Substitutions in an antibody Fv against a PadR N-terminal domain protein

The target is the transcription regulator PadR N-terminal domain-containing protein: MNPDLLRGNLDLILLSILERRPLYGFAIIQEAKDRTDGYFEFKEGSLYPALHRLEVDGLLAAQFGEAGRNGKPRKYYAITDLGRQRLAQKREEFQTFTGAVHRLAGS

The starting Fv, with each chain numbered sequentially, is: VH: EVQLQQSGAELVRAGSSVKMSCKASGYTFTDYSINWVKQRPGQGLEWIGYIVTGSGSTKYNEKFKGKTTLTVDKSSSTAYMQLRSLTSEDSAVYFCARRAHELPSGGGFYWGQGTTLTVSS VL: DISMTQGTSSLSARLGDRVTISCRASQDVVSFLNWYQQKPDGTVSLLIYYASRLQSGVPSRFSGSGSGTDYSLTISTLEQEDIATYFCQQAFDYPTTFGGGTKLEIK

The predicted pose of the binder on its target:
Amino acid sequence: MNPDLLRGNLDLILLSILERRPLYGFAIIQEAKDRTDGYFEFKEGSLYPALHRLEVDGLLAAQFGEAGRNGKPRKYYAITDLGRQRLAQKREEFQTFTGAVHRLAGS
Amino acid sequence: EVQLQQSGAELVRAGSSVKMSCKASGYTFTDYSINWVKQRPGQGLEWIGYIVTGSGSTKYNEKFKGKTTLTVDKSSSTAYMQLRSLTSEDSAVYFCARRAHELPSGGGFYWGQGTTLTVSS
Amino acid sequence: DISMTQGTSSLSARLGDRVTISCRASQDVVSFLNWYQQKPDGTVSLLIYYASRLQSGVPSRFSGSGSGTDYSLTISTLEQEDIATYFCQQAFDYPTTFGGGTKLEIK
Repeated sequence: MNPDLLRGNLDLILLSILERRPLYGFAIIQEAKDRTDGYFEFKEGSLYPALHRLEVDGLLAAQFGEAGRNGKPRKYYAITDLGRQRLAQKREEFQTFTGAVHRLAGS
Repeated sequence: EVQLQQSGAELVRAGSSVKMSCKASGYTFTDYSINWVKQRPGQGLEWIGYIVTGSGSTKYNEKFKGKTTLTVDKSSSTAYMQLRSLTSEDSAVYFCARRAHELPSGGGFYWGQGTTLTVSS
Repeated sequence: DISMTQGTSSLSARLGDRVTISCRASQDVVSFLNWYQQKPDGTVSLLIYYASRLQSGVPSRFSGSGSGTDYSLTISTLEQEDIATYFCQQAFDYPTTFGGGTKLEIK
């Protein structure tokens, strides 16, 4: 996986994962890996700063759920309505971009 | 104050279509999705779907896919729901709703007053 | 889909009674659980969100509790204006789903 492609599209990927339901950090990593047959294998060092940025921007909301296996509450992230709007915009931009690249690079 | 004003009661024949409206006021319309909920008399509530008001993007409950079409008119701050191929099972009160809280996430709905639909054979 | 069960469809109580209405989810909903009041005229109002948070303007005699799969709405001292049908809703996974309702009546 190319880190530059991931960095440029991380918001789209995370919002797409969280569109379904709230997830905590490790569950986001696992969901991304499972839904892409291992193509996306996030590292915690890149994931949590992105989640924090999305939360600060109002695109995610977070709250602590029940205690996890270690007795500490898990922090669940959920998409907001502003996040759903941003996701729709990001999907459209990506489809336009990939279509344009395909016309130039593919047949 | 947030208000969701729905169109008036409808009496329609089976097999036809109907389009009902939900006019929003008291907030920035494109900041919040509009959800739709069905309530049959003496029955529980069923979530139909939502529309992302800024883009027109939709998410439907699978039960209502093919039955319903959600749209918006941003210039009038109005959401619409169209139901097609009406049967007696579509007779219900239909609510539009907006999320009340994003923090903490999962906050509930503010509801419109509902639109009563009666489908006659 | 997550099914929501309210164990009692109808409940009779006297003015001043403590009333508890239960709601069970078919799986853990991580406190993403809301309570609504539907008055006899059909008006639906939010009472409790995120299992235990009281909506602004709702009397303090209403409270919510629970976690995991089991949740409750409590009216500490029943008043005449509390005659209504009460619904729970899980907001954890799509489709968001509602309990069947509990109609509260005065005996």

All structures and binding outcomes here are computer predictions, not measurements.

The first variant carries heavy-chain L103Y, and its predicted affinity holds steady against the starting design, our initial reference. Leu103 in CDR-H3 rests against Ala61 on a target strand, whereas tyrosine only grazes Ala61 and Ala62. The larger ring seems to find little extra surface to use, and the reference keeps its leucine.

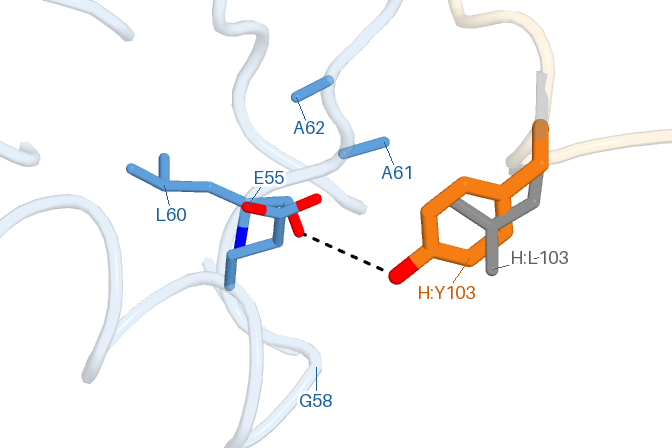
Heavy-chain L103Y near target Ala61 and Ala62, with the old side chain gray, the new one orange and target residues blue. Only one of the repeated predictions is pictured each time, with dashes for its possible hydrogen bonds; the text follows the consensus of the predictions, so the two can differ.

Next comes heavy-chain V52M/R99N/P104L, which is predicted to bind far less strongly than the reference. Methionine in CDR-H2 keeps valine's packing against the target's helical Arg84 and Gln85. In CDR-H3, Asn99 removes a positive charge near Arg84 and hydrogen bonds to target Asp81, but Leu104 gives up proline's contact with target Gln63. Backbone hydrogen bonds from heavy-chain Glu102 to Asp81 and Ser105 to Gln63 also disappear. A disturbed CDR-H3 may be the cost, though no single substitution can be blamed.

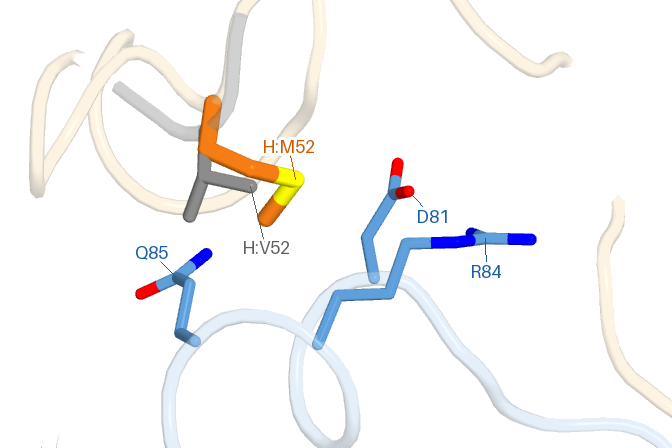
Heavy-chain V52M beside target Asp81, Arg84 and Gln85.

Heavy-chain E102S with light-chain F92Y/Y94G should, by prediction, bind about as well as the reference. Ser102 loses glutamate's packing on target Thr80 and its hydrogen bond to the Asp81 backbone, but also removes a negative charge near Asp81. In CDR-L3, Tyr92 covers the target's Arg21 and Pro22 loop as phenylalanine does. Gly94 forfeits a hydrogen bond to target Arg84, while light-chain Asp93 gains a salt bridge to Arg21. The gains and losses may cancel, and none of these substitutions is kept.

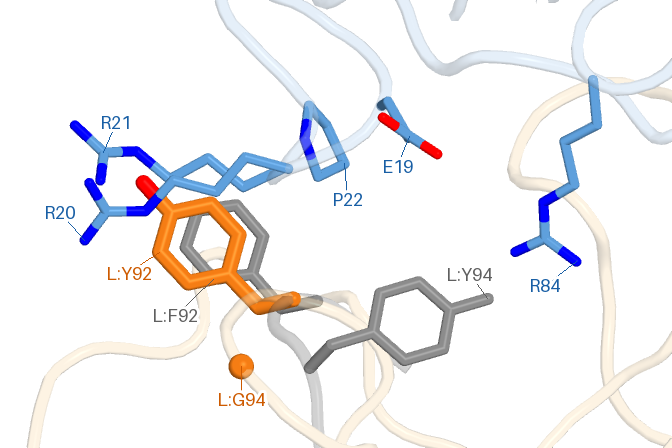
Light-chain F92Y/Y94G with target Arg20, Arg21, Pro22 and Arg84.

With light-chain V30N/F32L/D93L, predicted affinity falls sharply. In the reference, CDR-L1 sets Val30 against target Tyr76 and Phe32 against Pro22 and Gln63, while Asp93 forms a salt bridge with target Arg20. The variant has no reliably modelled binding position, so its contacts cannot be read. Changing two hydrophobic contacts and removing a charge pair together is plausibly too much.

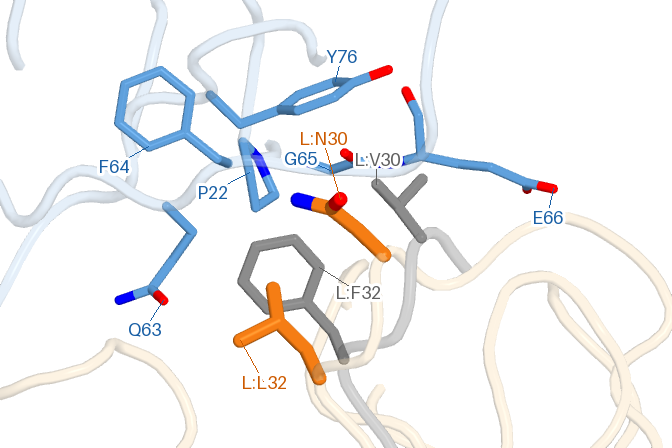
Light-chain V30N/F32L near target Pro22, Gln63 and Tyr76.

For heavy-chain Y50V, modelled binding is much weaker than the reference's. Tyr50 in CDR-H2 lies against target Arg84, and an aromatic ring is a good partner for arginine's long, flat-tipped side chain. Valine makes no consistent contact with the target, probably because it is too short. Heavy-chain Asp31 also loses its packing on target Leu82, and Ser33 a hydrogen bond to Asp81.

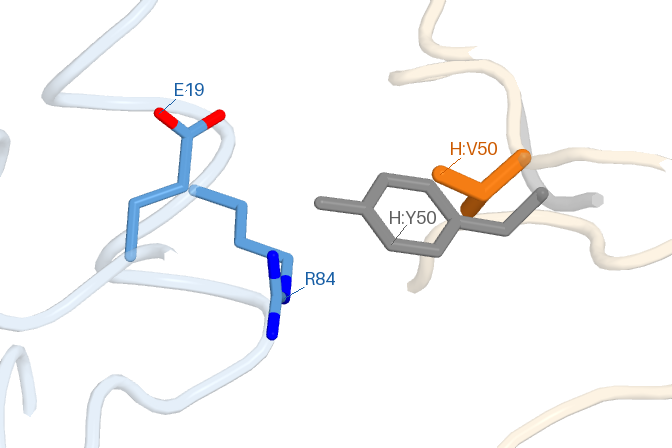
Heavy-chain Y50V with target Glu19 and Arg84.

The light-chain F32T/Y50I/F92Q variant is expected to bind far less tightly than the reference. It removes aromatic rings from all three light-chain CDRs. Phe32 and Phe92 normally share target Pro22, while Tyr50 lies against Gln63 and hydrogen bonds to the Phe64 backbone. The model cannot place this variant with confidence, which suggests that the rings matter as a group without ranking them.

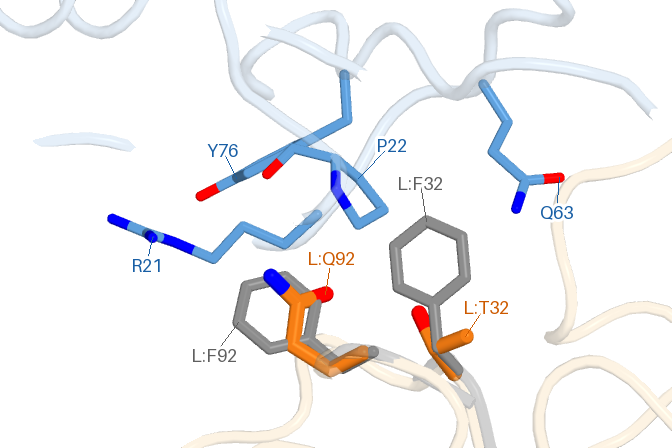
Light-chain F32T/F92Q laid onto the earlier design's pose, near target Arg21, Pro22, Gln63 and Tyr76.

Heavy-chain G54S lowers the predicted affinity. Gly54 in CDR-H2 only brushes target Gln85, whereas serine hydrogen bonds to it through both backbone and side chain. Heavy-chain Tyr32 gains packing on target Asp81, and Ser33 loses a hydrogen bond there. These contacts do not readily explain the decline. Perhaps the loop prefers a backbone shape that glycine adopts more easily.

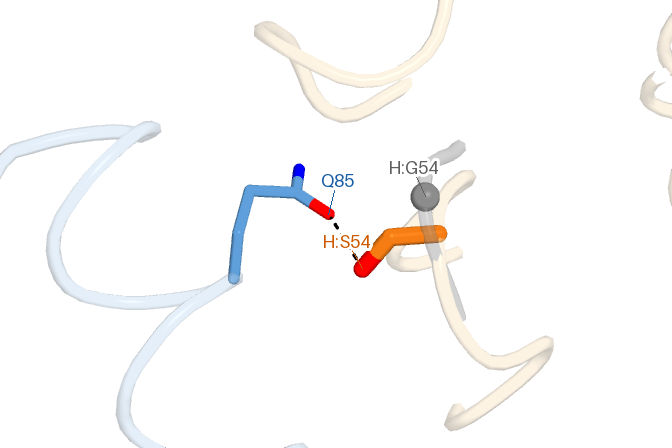
Heavy-chain G54S beside target Gln85.

When heavy-chain S33N/E102F is combined with light-chain F32L, computed binding is far weaker than the reference's. Ser33 in CDR-H1 and Glu102 both hydrogen bond to target Asp81 in the reference, and Phe32 covers Pro22 and Gln63. No dependable complex emerges for the variant. Larger side chains might crowd Asp81, but that cannot be separated from the loss of the light-chain ring.

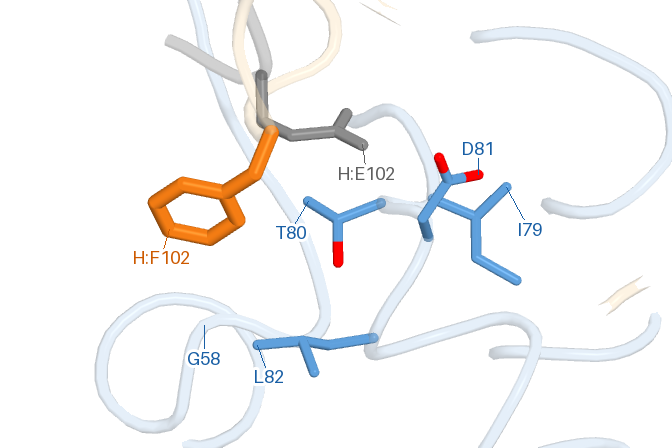
Heavy-chain E102F laid onto the earlier design's pose, near target Thr80, Asp81 and Leu82.

The heavy-chain P104F variant is expected to match the reference. Phenylalanine takes over proline's packing against target Gln63. Heavy-chain Glu102 loses its contacts with Thr80 and Asp81, both the favorable ones and the close approach of like charges. Proline therefore seems dispensable here, which cautions against blaming its loss alone for the V52M/R99N/P104L result. The reference is unchanged.

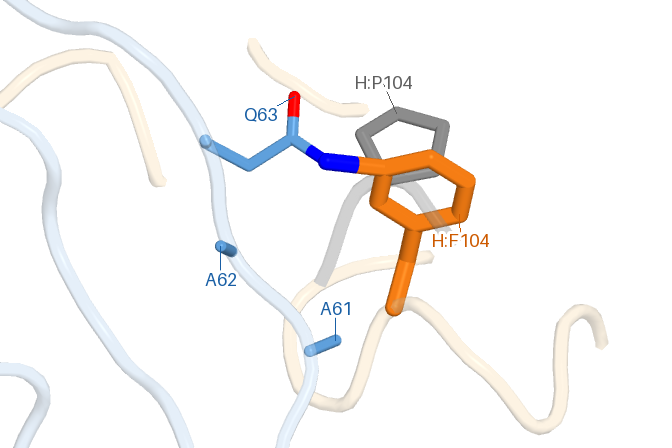
Heavy-chain P104F near target Ala61, Ala62 and Gln63, with the old binder laid onto the new pose.

With heavy-chain S55Y, predicted affinity rises. Ser55 in CDR-H2 hardly reaches target Ala88, but tyrosine lies against Gln85, Ala88 and Gln89 along the helix. Alanine's small side chain leaves room for a ring, and the glutamines offer flanking surface, so the gain probably comes from covering more of this helix face. This variant becomes the reference.

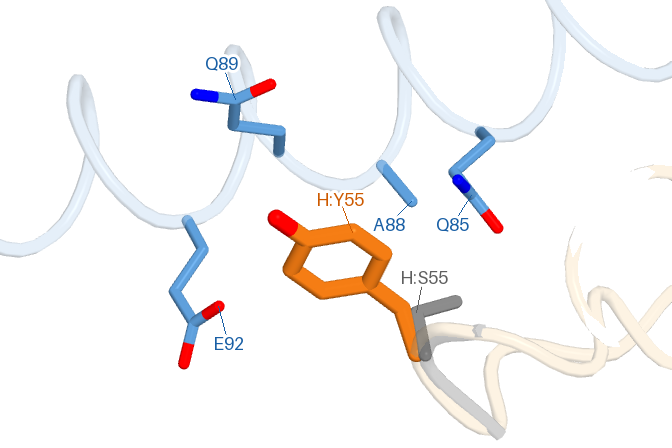
Heavy-chain S55Y with target Gln85, Ala88, Gln89 and Glu92.

On that background, heavy-chain D31S/R99D/E102R is predicted to bind more strongly than the reference. Position 99 goes from a like charge beside target Arg84 to a salt bridge with it, although Asp99 also sits against the negative Asp81. Arg102 makes a backbone-to-backbone hydrogen bond with Asp81, where the reference's glutamate rests on Thr80. Ser31 gives up aspartate's packing on target Leu82, and heavy-chain Ser33 loses a hydrogen bond to Asp81. Better charge matching is a reasonable explanation, but the substitutions share the credit. All three carry forward into the new reference.

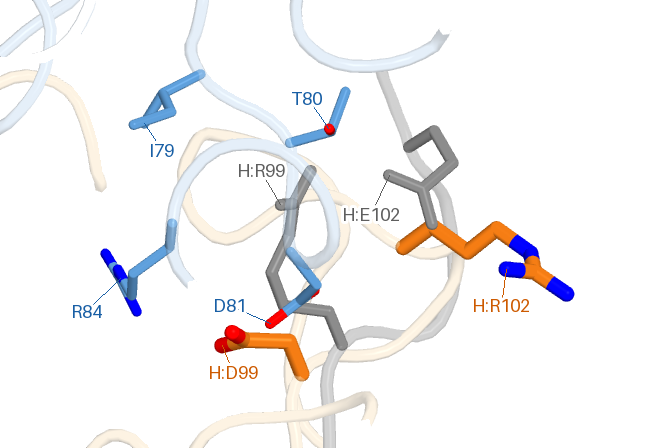
Heavy-chain R99D/E102R with target Ile79, Thr80, Asp81 and Arg84.

Heavy-chain R102E/S105W plus light-chain D93Y is expected to bind less tightly than this reference. Neither Glu102 nor Trp105 holds a stable contact, so the backbone bond to target Asp81 and serine's packing on Pro22 are gone. Tyr93 still lies against target Arg21 but cannot form the Arg20 salt bridge, and light-chain Tyr94 loses Arg20 and Arg84. Either chain's losses could account for the decline.

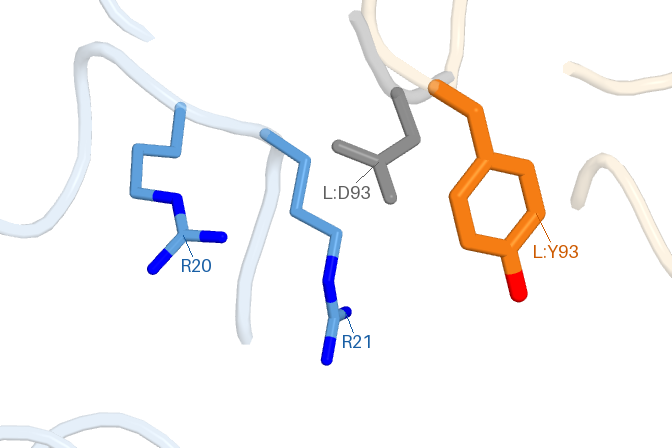
Light-chain D93Y beside target Arg20 and Arg21.

Heavy-chain Y50L with light-chain Y50R/D93Y brings a large drop in predicted affinity. Heavy-chain Leu50 still reaches target Arg84, though without a ring. Light-chain Arg50 packs against and hydrogen bonds to target Gln63, but tyrosine's bond to the Phe64 backbone is lost, as is light-chain Arg53's bond to Gln63. Tyr93 again lacks the Arg20 salt bridge. Touching the same residues is apparently not enough, although the individual costs are unknown.

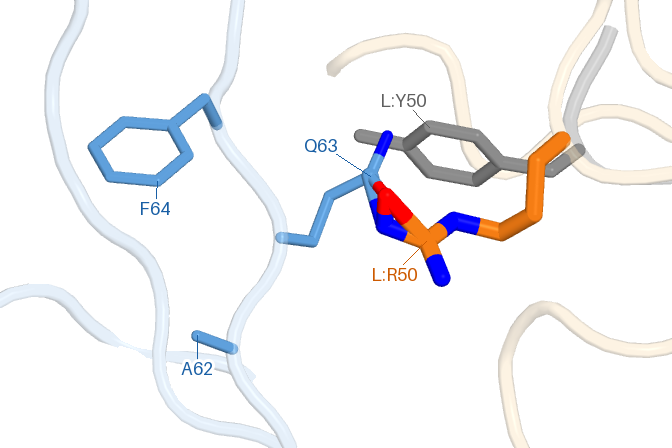
Light-chain Y50R with target Ala62, Gln63 and Phe64.

For the heavy-chain Y55S reversion, modelled binding is far weaker than the reference's. Serine gives up the ring's packing on target Ala88 and Gln89 and merely skims Ala88. Heavy-chain Ser33 regains its hydrogen bond to Asp81, while light-chain Tyr94 loses contact with Arg20. Tyrosine is thus favored over serine in both backgrounds, which supports the idea that covering the helix matters.

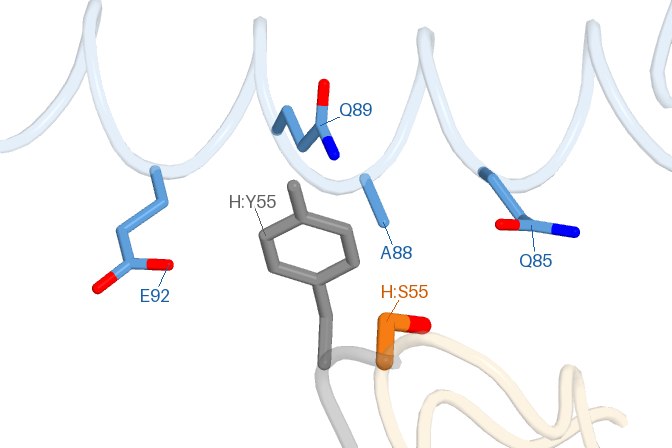
Heavy-chain Y55S with target Gln85, Ala88, Gln89 and Glu92.

Light-chain F32L on its own is expected to bind far less tightly than the reference. Leucine still contacts target Pro22 and Gln63, yet light-chain Tyr50 loses its packing on Gln63 and Arg53 its hydrogen bond. The flat ring may both fit against proline and support the neighboring CDR-L2 contacts. Its removal could also have contributed to the earlier combinations containing F32L or F32T.

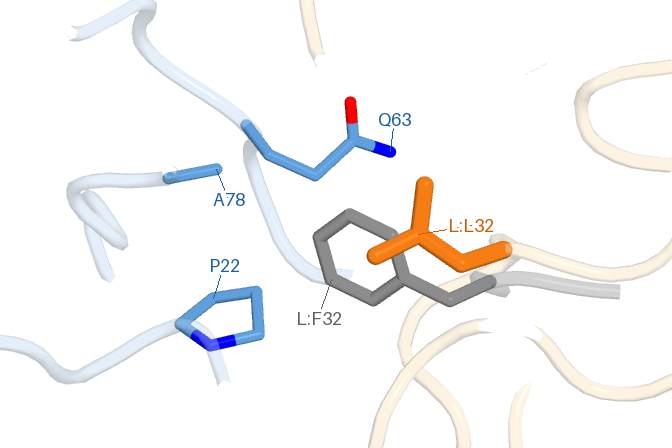
Light-chain F32L near target Pro22, Gln63 and Ala78.

With light-chain D93S, predicted affinity falls. Aspartate nestles against target Arg20 and Arg21 and forms a salt bridge with Arg20, while the small, neutral serine scarcely reaches either. Light-chain Tyr94 also loses its packing on Arg20. Together with the variants carrying tyrosine or leucine here, this suggests that the basic loop prefers an acidic partner.

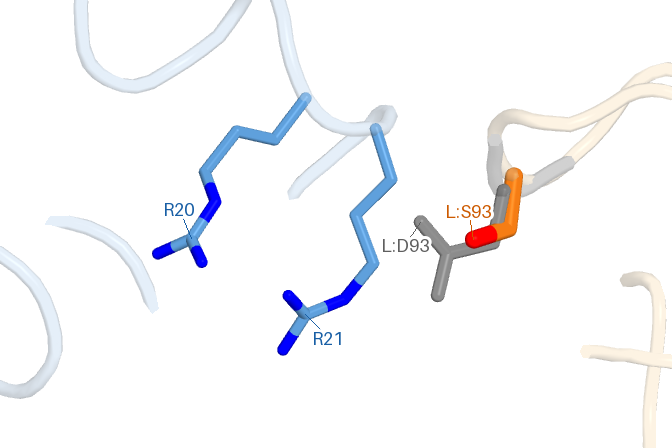
Light-chain D93S beside target Arg20 and Arg21.

The best design overall carries heavy-chain D31S/S55Y/R99D/E102R and the original light chain. It has a confidently modelled interface and is predicted to bind better than the starting Fv.

Its sequence is: VH: EVQLQQSGAELVRAGSSVKMSCKASGYTFTSYSINWVKQRPGQGLEWIGYIVTGYGSTKYNEKFKGKTTLTVDKSSSTAYMQLRSLTSEDSAVYFCARDAHRLPSGGGFYWGQGTTLTVSS VL: DISMTQGTSSLSARLGDRVTISCRASQDVVSFLNWYQQKPDGTVSLLIYYASRLQSGVPSRFSGSGSGTDYSLTISTLEQEDIATYFCQQAFDYPTTFGGGTKLEIK

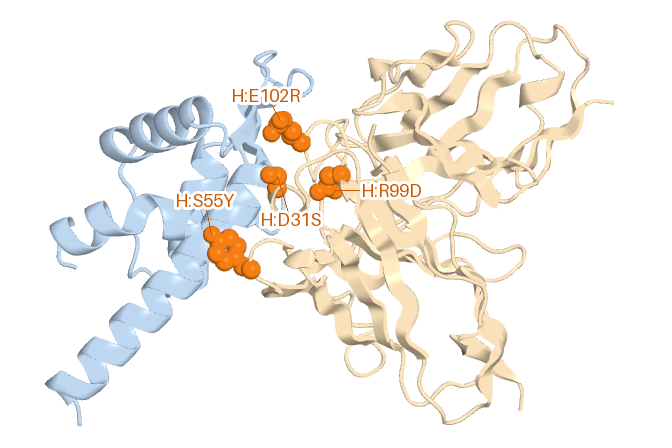
The whole final complex, with the target pale blue, the binder pale orange and side chains that differ from the start shown as orange spheres.

Along the target helix from Asp81 to Gln89, the predictions favor tyrosine at heavy-chain 50 against Arg84 and at heavy-chain 55 over Ala88 and Gln89, with glycine kept at 54. They also favor heavy-chain Asp99, paired with Arg84, and Arg102 beside Asp81, though only as a set with Ser31. Heavy-chain 103 and 104 each tolerate an aromatic residue in the starting background, without a clear gain.

On the target's loop and strands, the predictions favor light-chain Phe32 against Pro22 and Gln63, and the acidic Asp93 against Arg20 and Arg21. Keeping rings at light-chain 50 and 92 also looks prudent, although that evidence comes from combined substitutions. The changes to avoid are shrinking the aromatic side chains at heavy-chain 50 and 55 or light-chain 32, and neutralizing Asp93. An added hydrogen bond alone is no assurance of better predicted binding.